The target is a DUF541 domain-containing protein from the Neisseriaceae. The site is an exposed stretch of strand, running roughly from Thr81 to Pro90, together with neighbouring strands and a helix bearing Arg56 and Asn60.

Target sequence: MQNKPALLLSLMLACTAAGAEPLNYNIVEFDESVSATVPRDTMTASFVIRAEGRDRSAVNRAFTAKLQSFSRRAESKTFETAQFGRTAVPTYEYRNNKRILTGWQESVEFSVESKDFAALNRLIADSQAEAEVQNTSFSLSKQKQKETVDELSRTALHRFQERAADLGKALGFSGYKIVKLRINESGSPSAVLEKSLAEGRYAAAPEALSAPAAPDLPVSPGSEEIRVTVSGSIQM

Starting minibinder: MEEEFKKLGEKVNREMERKLKEKGGLDEDYPILFIIEIGKYVAYVEIMGDALSVKANNPRLMNLIFELVLKKMEEYR

In silico complex, binder last:
Amino acid sequence: MQNKPALLLSLMLACTAAGAEPLNYNIVEFDESVSATVPRDTMTASFVIRAEGRDRSAVNRAFTAKLQSFSRRAESKTFETAQFGRTAVPTYEYRNNKRILTGWQESVEFSVESKDFAALNRLIADSQAEAEVQNTSFSLSKQKQKETVDELSRTALHRFQERAADLGKALGFSGYKIVKLRINESGSPSAVLEKSLAEGRYAAAPEALSAPAAPDLPVSPGSEEIRVTVSGSIQM
Amino acid sequence: MEEEFKKLGEKVNREMERKLKEKGGLDEDYPILFIIEIGKYVAYVEIMGDALSVKANNPRLMNLIFELVLKKMEEYR
């Protein structure tokens, strides 16, 4: 009778010990977070180049002249340019229930990106006869974001190691091992566009033809906060 | 790329002729839509009656196709 209950209890204890994962002792989890405020280093201006008139050939010539003039002025190593969606459309009036062709309009969207804000602002100011600025926005370049994240990551890891060592010493241990690390980053170069629109620049666009000739755009590049968080656990 | 652009006019003309034949000409109610591909570059052409729109991932391609299509549209007006 004693041998049967003791054997069954020993087997049950052995089975539970063999089936259970060992608990890890002296596990400490913590975060180290480092951030930097980085000025936005990139400006983008969107333009529309447009010509209109009664004669299609004259509109095409006028449009081509505007496009060539603006393109030459925008040709610089400091500018990255793109053109989007070129159109030619007829214009009409309605008289006596008839649609009457009155002319033509040609247009293209033109984008200019630069790290040289002064050069791009000069382009905007110098090009008012050829191109209408639609908006401007600021962003953080991928290169600058990467450089900042790399620096913050090194700093955050260093702080994590320092805190791990301090915790070990304070608790009477001789060292530690890193069990798990996770590095998370945040920040977005695209947030700039929303601020530019919110500053009312877009709201003034419909009156640009009758509004002040030079844009009074109190837009600032602003800054982005980039944060790197090192989350991890150590075993002492 | 210069060699590919040399044949651009033939590509545009073939697509225009095919679409105009398929649609029965220029029509304000029925758009003509087609794509021109040259290597990695792509252009989308939309014609609605007398209106033309061209979009492309290359400005030179966009402007060349625009002028070619506009010229061809004059033949069908």
């Amino acid at each position: 009778m004693q041998n049967k209950p003791a054997l069954l209890l020993s087997l049950m204890l052995a089975c539970t010990a063999a089936g259970a994962e060992p608990l890890n002792y002296n596990i400490v989890e913590f975060d180290e977070s480092v951030s930097a405020t980085v000025p936005r280093d990139t400006m983008t201006a969107s333009f529309v180049i447009r010509a209109e008139g009664r004669d299609r050939s004259a509109v095409n010539r006028a449009f081509t002249a505007k496009l060539q003039s603006f393109s030459r002025r925008a040709e610089s190593k400091t500018f990255e340019t793109a053109q989007f969606g070129r159109t030619a459309v007829p214009t009409y009036e309605y008289r006596n229930n008839k649609r009457i062709l009155t002319g033509w309009q040609e247009s293209v969207e033109f984008s200019v990106e630069s790290k040289d804000f002064a050069a791009l602002n000069r382009l905007i100011a110098d090009s008012q006869a050829e191109a209408e600025v639609q908006n401007t926005s600021f962003s953080l370049s991928k290169q600058k974001q990467k450089e900042t994240v790399d620096e913050l990551s090194r700093t955050a890891l260093h702080r994590f190691q320092e805190r791990a060592a301090d915790l070990g010493k304070a608790l009477g241990f001789s060292g530690y091992k890193i069990v798990k690390l996770r590095i998370n980053e945040s920040g977005s170069p695209s947030a700039v566009l929303e601020k530019s629109l919110a500053e009312g620049r877009y709201a003034a666009a419909p009156e640009a033809l009758s509004a002040p000739a030079a844009p009074d755009l109190p837009v600032s590049p602003g800054s982005e906060e980039i944060r790197v968080t090192v989350s991890g656990s150590i075993q002492m | 790329m210069e060699e590919e652009f040399k044949k651009l006019g033939e590509k545009v003309n073939r697509e225009m002729e095919r679409k105009l034949k398929e649609k029965g000409g220029l029509d304000e109610d029925y758009p003509i839509l087609f794509i021109i591909e040259i290597g990695k570059y792509v252009a989308y052409v939309e014609i609605m009656g007398d209106a033309l729109s061209v979009k492309a991932n290359n400005p030179r391609l966009m402007n060349l196709i625009f002028e070619l299509v506009l010229k061809k549209m004059e033949e069908y007006r």

The binder began with its third strand paired against the target's and its second helix lying alongside. Each mutant was compared with the incumbent, the best design up to that point. All structures and binding outcomes here were computed, and none was measured.

## Mutant 1: E28T, M62Q, L70V

This trio was predicted to diminish binding. The binder's loop residue Glu28 had formed a salt bridge with target Arg99, which neutral threonine could not replace. On the second helix, Gln62 gained a hydrogen bond to target Gln83, while Val70 only grazed Arg56, as leucine had. The lost bridge was a plausible, unproven cause.

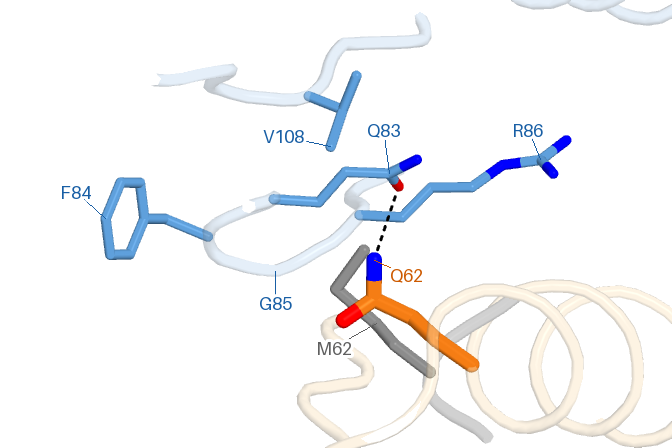
M62Q near target Gln83, Gly85 and Arg86, with the old side chain gray, the new one orange and target residues blue. Only one of the repeated predictions is pictured each time, with dashes for its possible hydrogen bonds; the text goes by what most predictions agree on, which may be fewer bonds.

## Mutant 2: A51Q, F66L, L70I

Predicted affinity decreased sharply, and the complex could not be modelled reliably. Binder Ala51 had rested against target Val89, and the helix's Phe66 had covered target Arg86, Thr87 and Ala88. Enlarging the first or shrinking the second may have spoiled the fit.

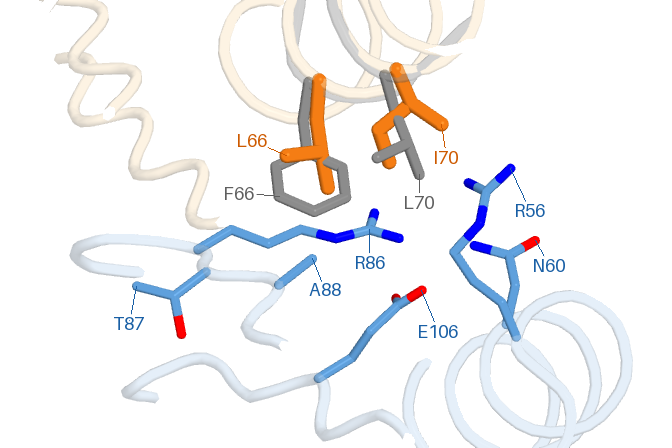
F66L and L70I laid onto the earlier pose, near target Arg56, Arg86, Thr87 and Ala88.

## Mutant 3: D50H, F66Y, L70I

The mutant ranked lower. Binder Tyr66 kept phenylalanine's contacts and Ile70 settled against target Arg56, but His50 only brushed the Pro90 and Trp104 that aspartate had nestled against. Binder Glu67 also lost its hydrogen bond to target Asn60. The blame could not be assigned to one substitution.

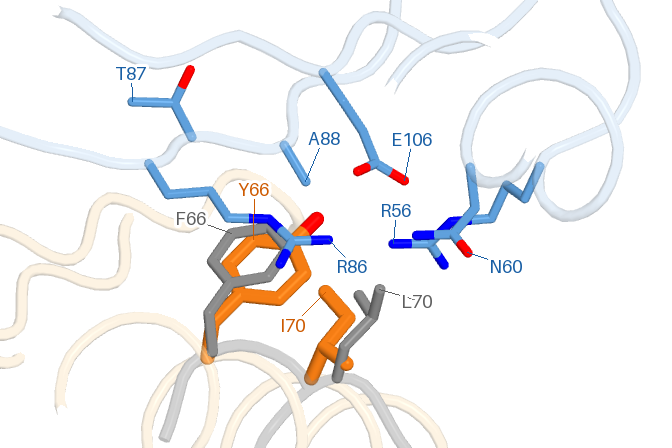
F66Y and L70I beside target Arg56, Asn60 and Arg86 to Ala88.

## Mutant 4: I38L, K55S, M62A

Predicted binding was essentially unchanged. Binder position 38 made no lasting target contact either way, Ser55 loosened the contact with target Gly85, and Ala62 gave up most of methionine's reach across Gln83, Gly85 and Arg86. Methionine had apparently contributed little.

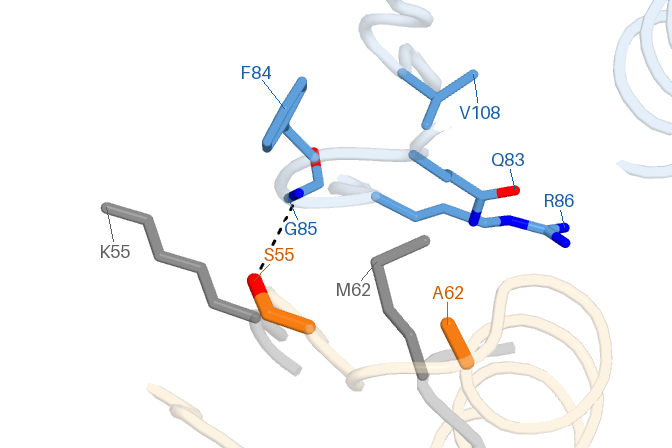
M62A and K55S near target Gln83, Gly85 and Arg86.

## Mutant 5: M62E

This single substitution was predicted to boost binding. Binder Glu62 still lay against target Gln83 and Gly85, but now hydrogen-bonded to Gln83 and to the backbone of Gly85 and Arg86. A carboxylate can accept bonds from exposed backbone NH groups, which probably suited this polar patch better than methionine. Although binder Glu67 now sat near the like-charged target Glu106, M62E was carried forward in the new incumbent.

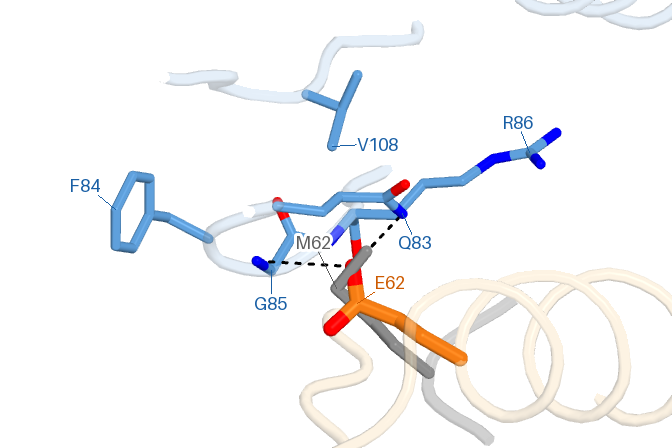
M62E beside target Gln83, Gly85 and Arg86.

## Mutant 6: K55S

The ranking held level. In the incumbent, the binder's strand residue Lys55 only skimmed target Gly85, and serine did the same, so the long, charged side chain seemed dispensable.

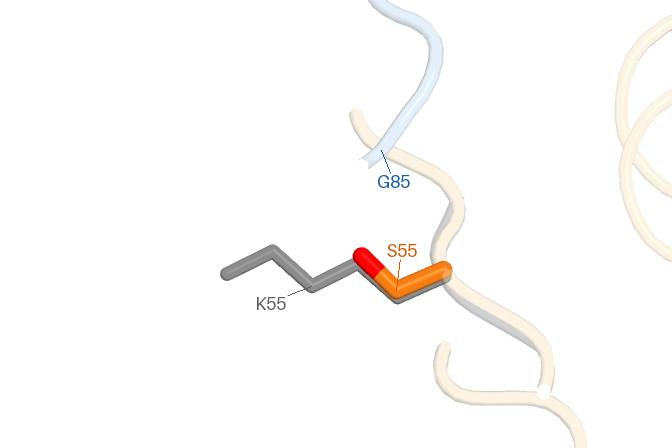
K55S beside target Gly85.

## Mutant 7: A51L, F66E, E67Q

These substitutions were expected to hurt badly, and no dependable binding mode emerged. Binder Ala51 grew bulkier, Glu67 lost the charge behind its salt bridge with target Arg86, and an acid replaced the Phe66 ring that had touched target Glu106. Crowding, lost attraction and repulsion were all possible.

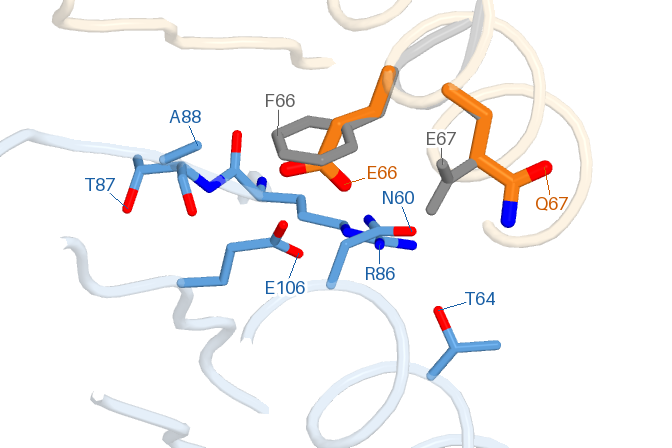
F66E and E67Q laid onto the earlier pose, near target Asn60, Arg86 and Glu106.

## Mutant 8: A51E, E67P, E74Y

This mutant ranked far lower. Binder Glu51 still met target Val89, but Pro67 lost glutamate's links to Asn60 and Arg86, and Tyr74 traded a salt bridge with Arg56 for a faint touch. Binder Phe66 also parted from target Glu106. Beyond these losses, proline may have distorted the helix, since it lacks a backbone NH.

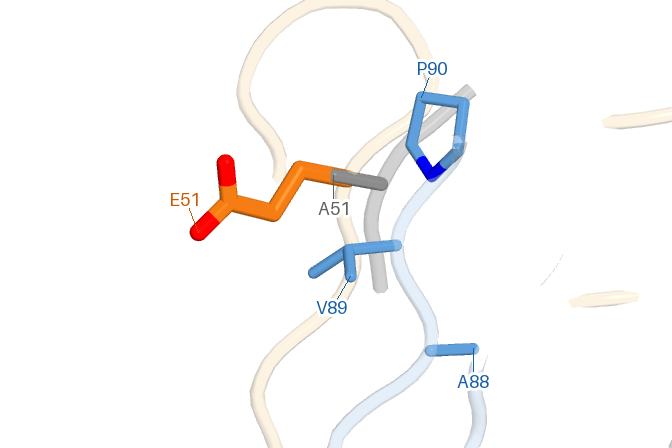
A51E beside target Ala88, Val89 and Pro90.

## Mutant 9: D50I, V54Q, F66Q

Predicted affinity fell steeply, leaving the binder's placement uncertain. Binder Asp50 had touched target Pro90 and Trp104, and Val54 had paired backbone to backbone with Arg86. Glutamine favors strands less than valine does and lacks Phe66's flat nonpolar face, so either glutamine could have contributed.

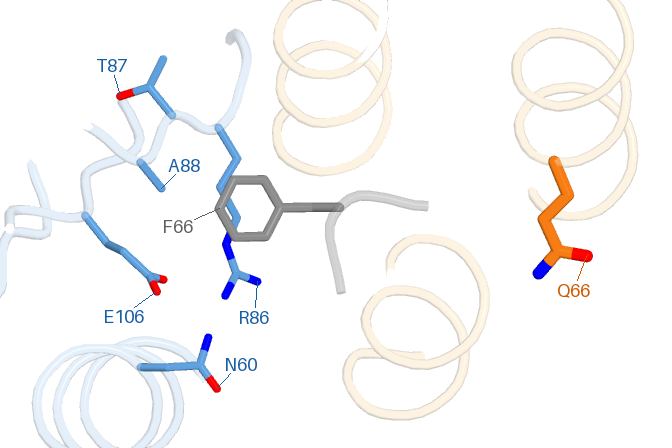
F66Q laid onto the earlier pose, near target Arg86, Thr87, Ala88 and Glu106.

## Mutant 10: K55I, F66L, L70Q

The combination was predicted to diminish binding. Binder positions 55 and 70 kept their marginal contacts, and Glu62 gained contact with target Arg86. Leu66 reached target Arg86 and Thr87 but no longer Ala88 or Glu106, making its smaller footprint the likeliest explanation.

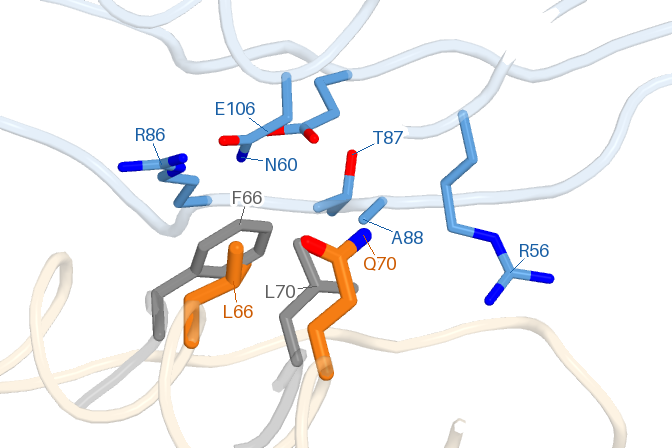
F66L and L70Q near target Arg56, Arg86 to Ala88 and Glu106.

## Mutant 11: E67R

Reversing this charge lowered predicted affinity. Binder Glu67 had hydrogen-bonded to target Asn60 and formed a salt bridge with Arg86, whereas arginine found no stable partner, not even Glu106. The glutamate's bonds apparently outweighed the cost of its acidic neighbour.

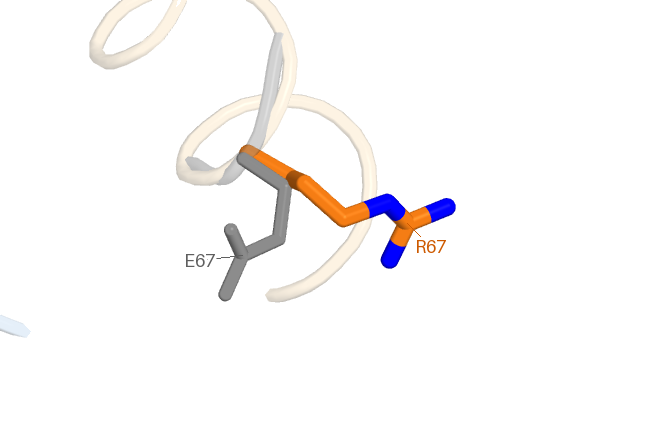
E67R with the old binder laid onto the new pose, and no target residue close enough to be drawn.

## Mutant 12: D50E, E62F, F66Y

The mutant ranked much lower and yielded no trustworthy pose. Binder Phe62 could not supply glutamate's side-chain hydrogen bonds around target Gln83 and Gly85. That was a reasonable suspect, though a longer acid at 50 and an added hydroxyl at 66 came with it.

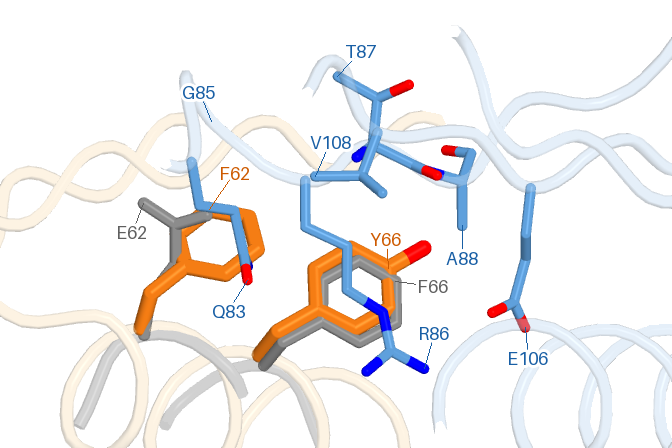
E62F and F66Y laid onto the earlier pose, near target Gln83, Gly85, Arg86 and Glu106.

## Mutant 13: E28F, V54T, R77K

These changes were expected to hurt. Binder Thr54 preserved the backbone pairing with target Arg86, but Phe28 lost the Arg99 salt bridge and Lys77 left Arg56. Binder Ala51 also slipped off target Val89, while Leu70 moved against Arg56. As in the first mutant, losing Glu28 accompanied a decline without being isolated.

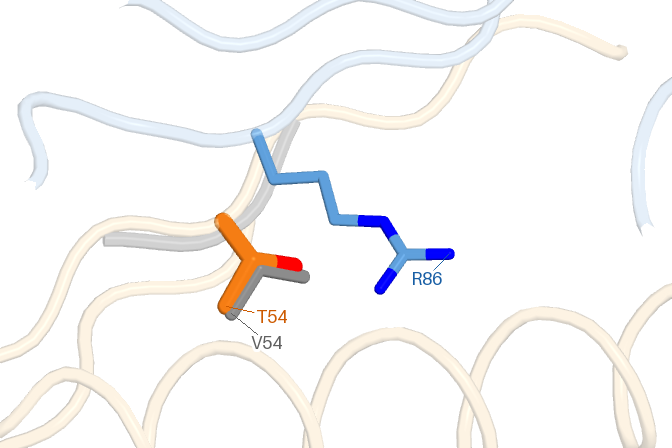
V54T beside target Arg86.

## Mutant 14: D50M

Predicted affinity stayed about the same. Binder Met50 kept the loop's contacts with target Pro90 and Trp104 while a backbone hydrogen bond to Arg56 disappeared, and binder Glu62 gained contact with target Arg86. An acid did not appear necessary at position 50.

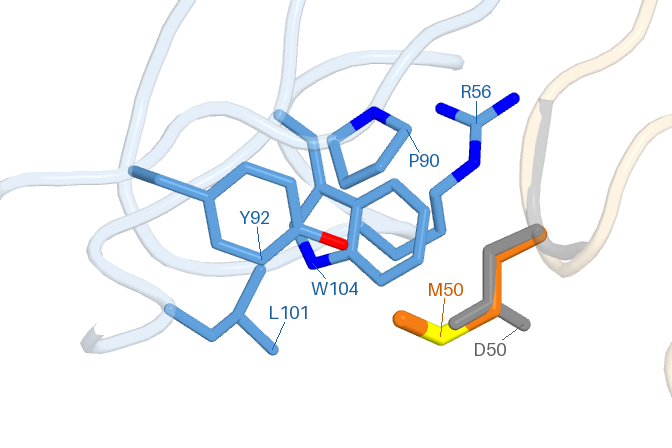
D50M near target Arg56, Pro90, Tyr92 and Trp104.

## Mutant 15: P59R, I65T, R77Y

Predicted affinity increased. On the second helix, binder Pro59 had touched only target Gln83; arginine kept that contact, reached Phe110 and hydrogen-bonded to Thr81. At the binder's C-terminus, Tyr77 lay against target Arg56 and Trp104, removing a close pairing of positive charges and offering a ring suited to both neighbours. Position 65 remained without lasting target contact, and binder Glu62 lost its bond to the Arg86 backbone.

Arg59 and Tyr77 were the likelier contributors, but neither was tested alone. All three substitutions passed into the new incumbent.

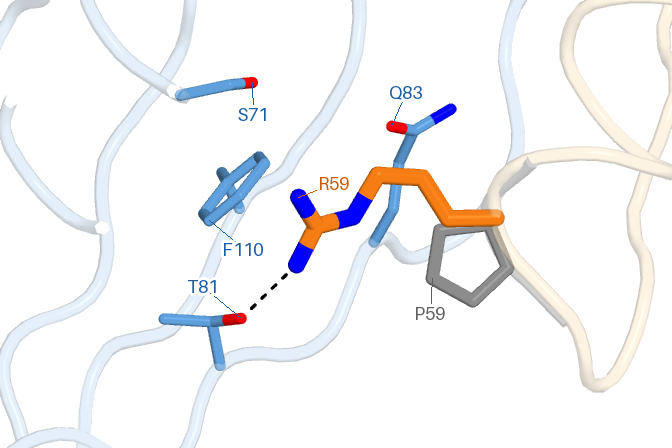
P59R near target Ser71, Thr81, Gln83 and Phe110.

## Mutant 16: E62D, L70A, E74A

Shortening these helix side chains was predicted to diminish binding. Binder Asp62 still hydrogen-bonded to target Gln83 but no longer reached the Gly85 backbone. Ala70 largely withdrew from target Arg56, Ala74 lost the salt bridge to it, and binder Lys55 came away from Gly85. Losses in either patch could have mattered.

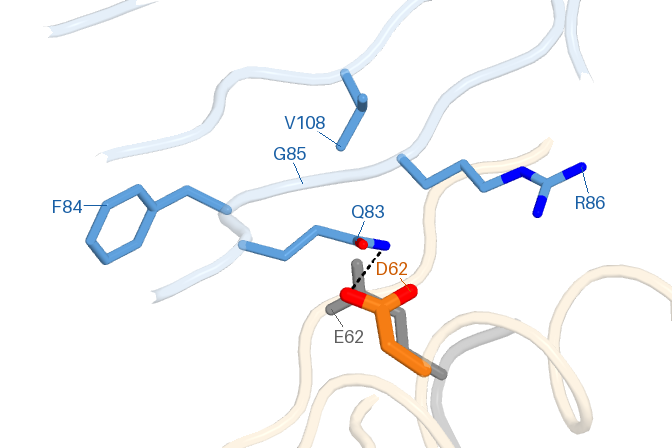
E62D beside target Gln83, Gly85 and Arg86.

## What this target wants

The best design was mutant 15, carrying P59R, M62E, I65T and R77Y. It ranked far higher than the start, with a confidently predicted interface.

Final sequence: MEEEFKKLGEKVNREMERKLKEKGGLDEDYPILFIIEIGKYVAYVEIMGDALSVKANNRRLENLTFELVLKKMEEYY

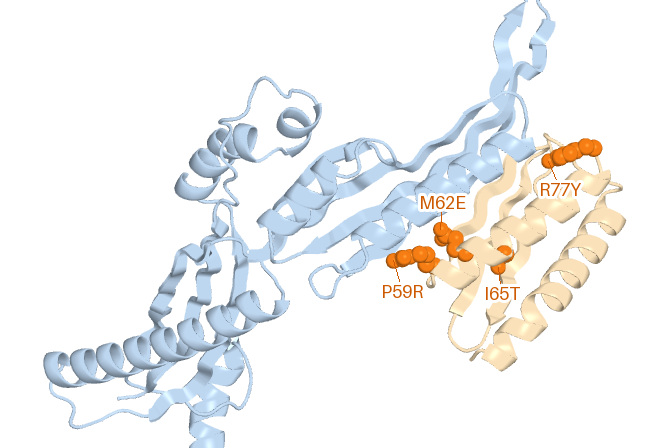
The final complex, with the target pale blue, the binder pale orange and side chains that differ from the start as orange spheres.

The predictions favored a paired strand, with the backbones of binder Leu52 and Val54 bonded to target Ala88 and Arg86, backed by a helix with well-placed polar groups. The clearest evidence supported glutamate at binder position 62, for target Gln83 and the Gly85 backbone, and at 67, for Asn60 and Arg86. Binder Asn63 also bonded to target Gln83 and Arg86 but was never varied.

Evidence from combined substitutions favored phenylalanine at binder position 66 over the target strand, a small residue at 51, and acids at 28 and 74 facing target Arg99 and Arg56. It also supported a long hydrogen-bond donor at 59 and an aromatic ring at 77. Positions 50 and 55 accepted methionine and serine without predicted gain.

The predictions argued against a positive charge at binder position 67 and, less directly, against proline in mid-helix, replacing Phe66, enlarging Ala51 or removing the acids that met the target's arginines.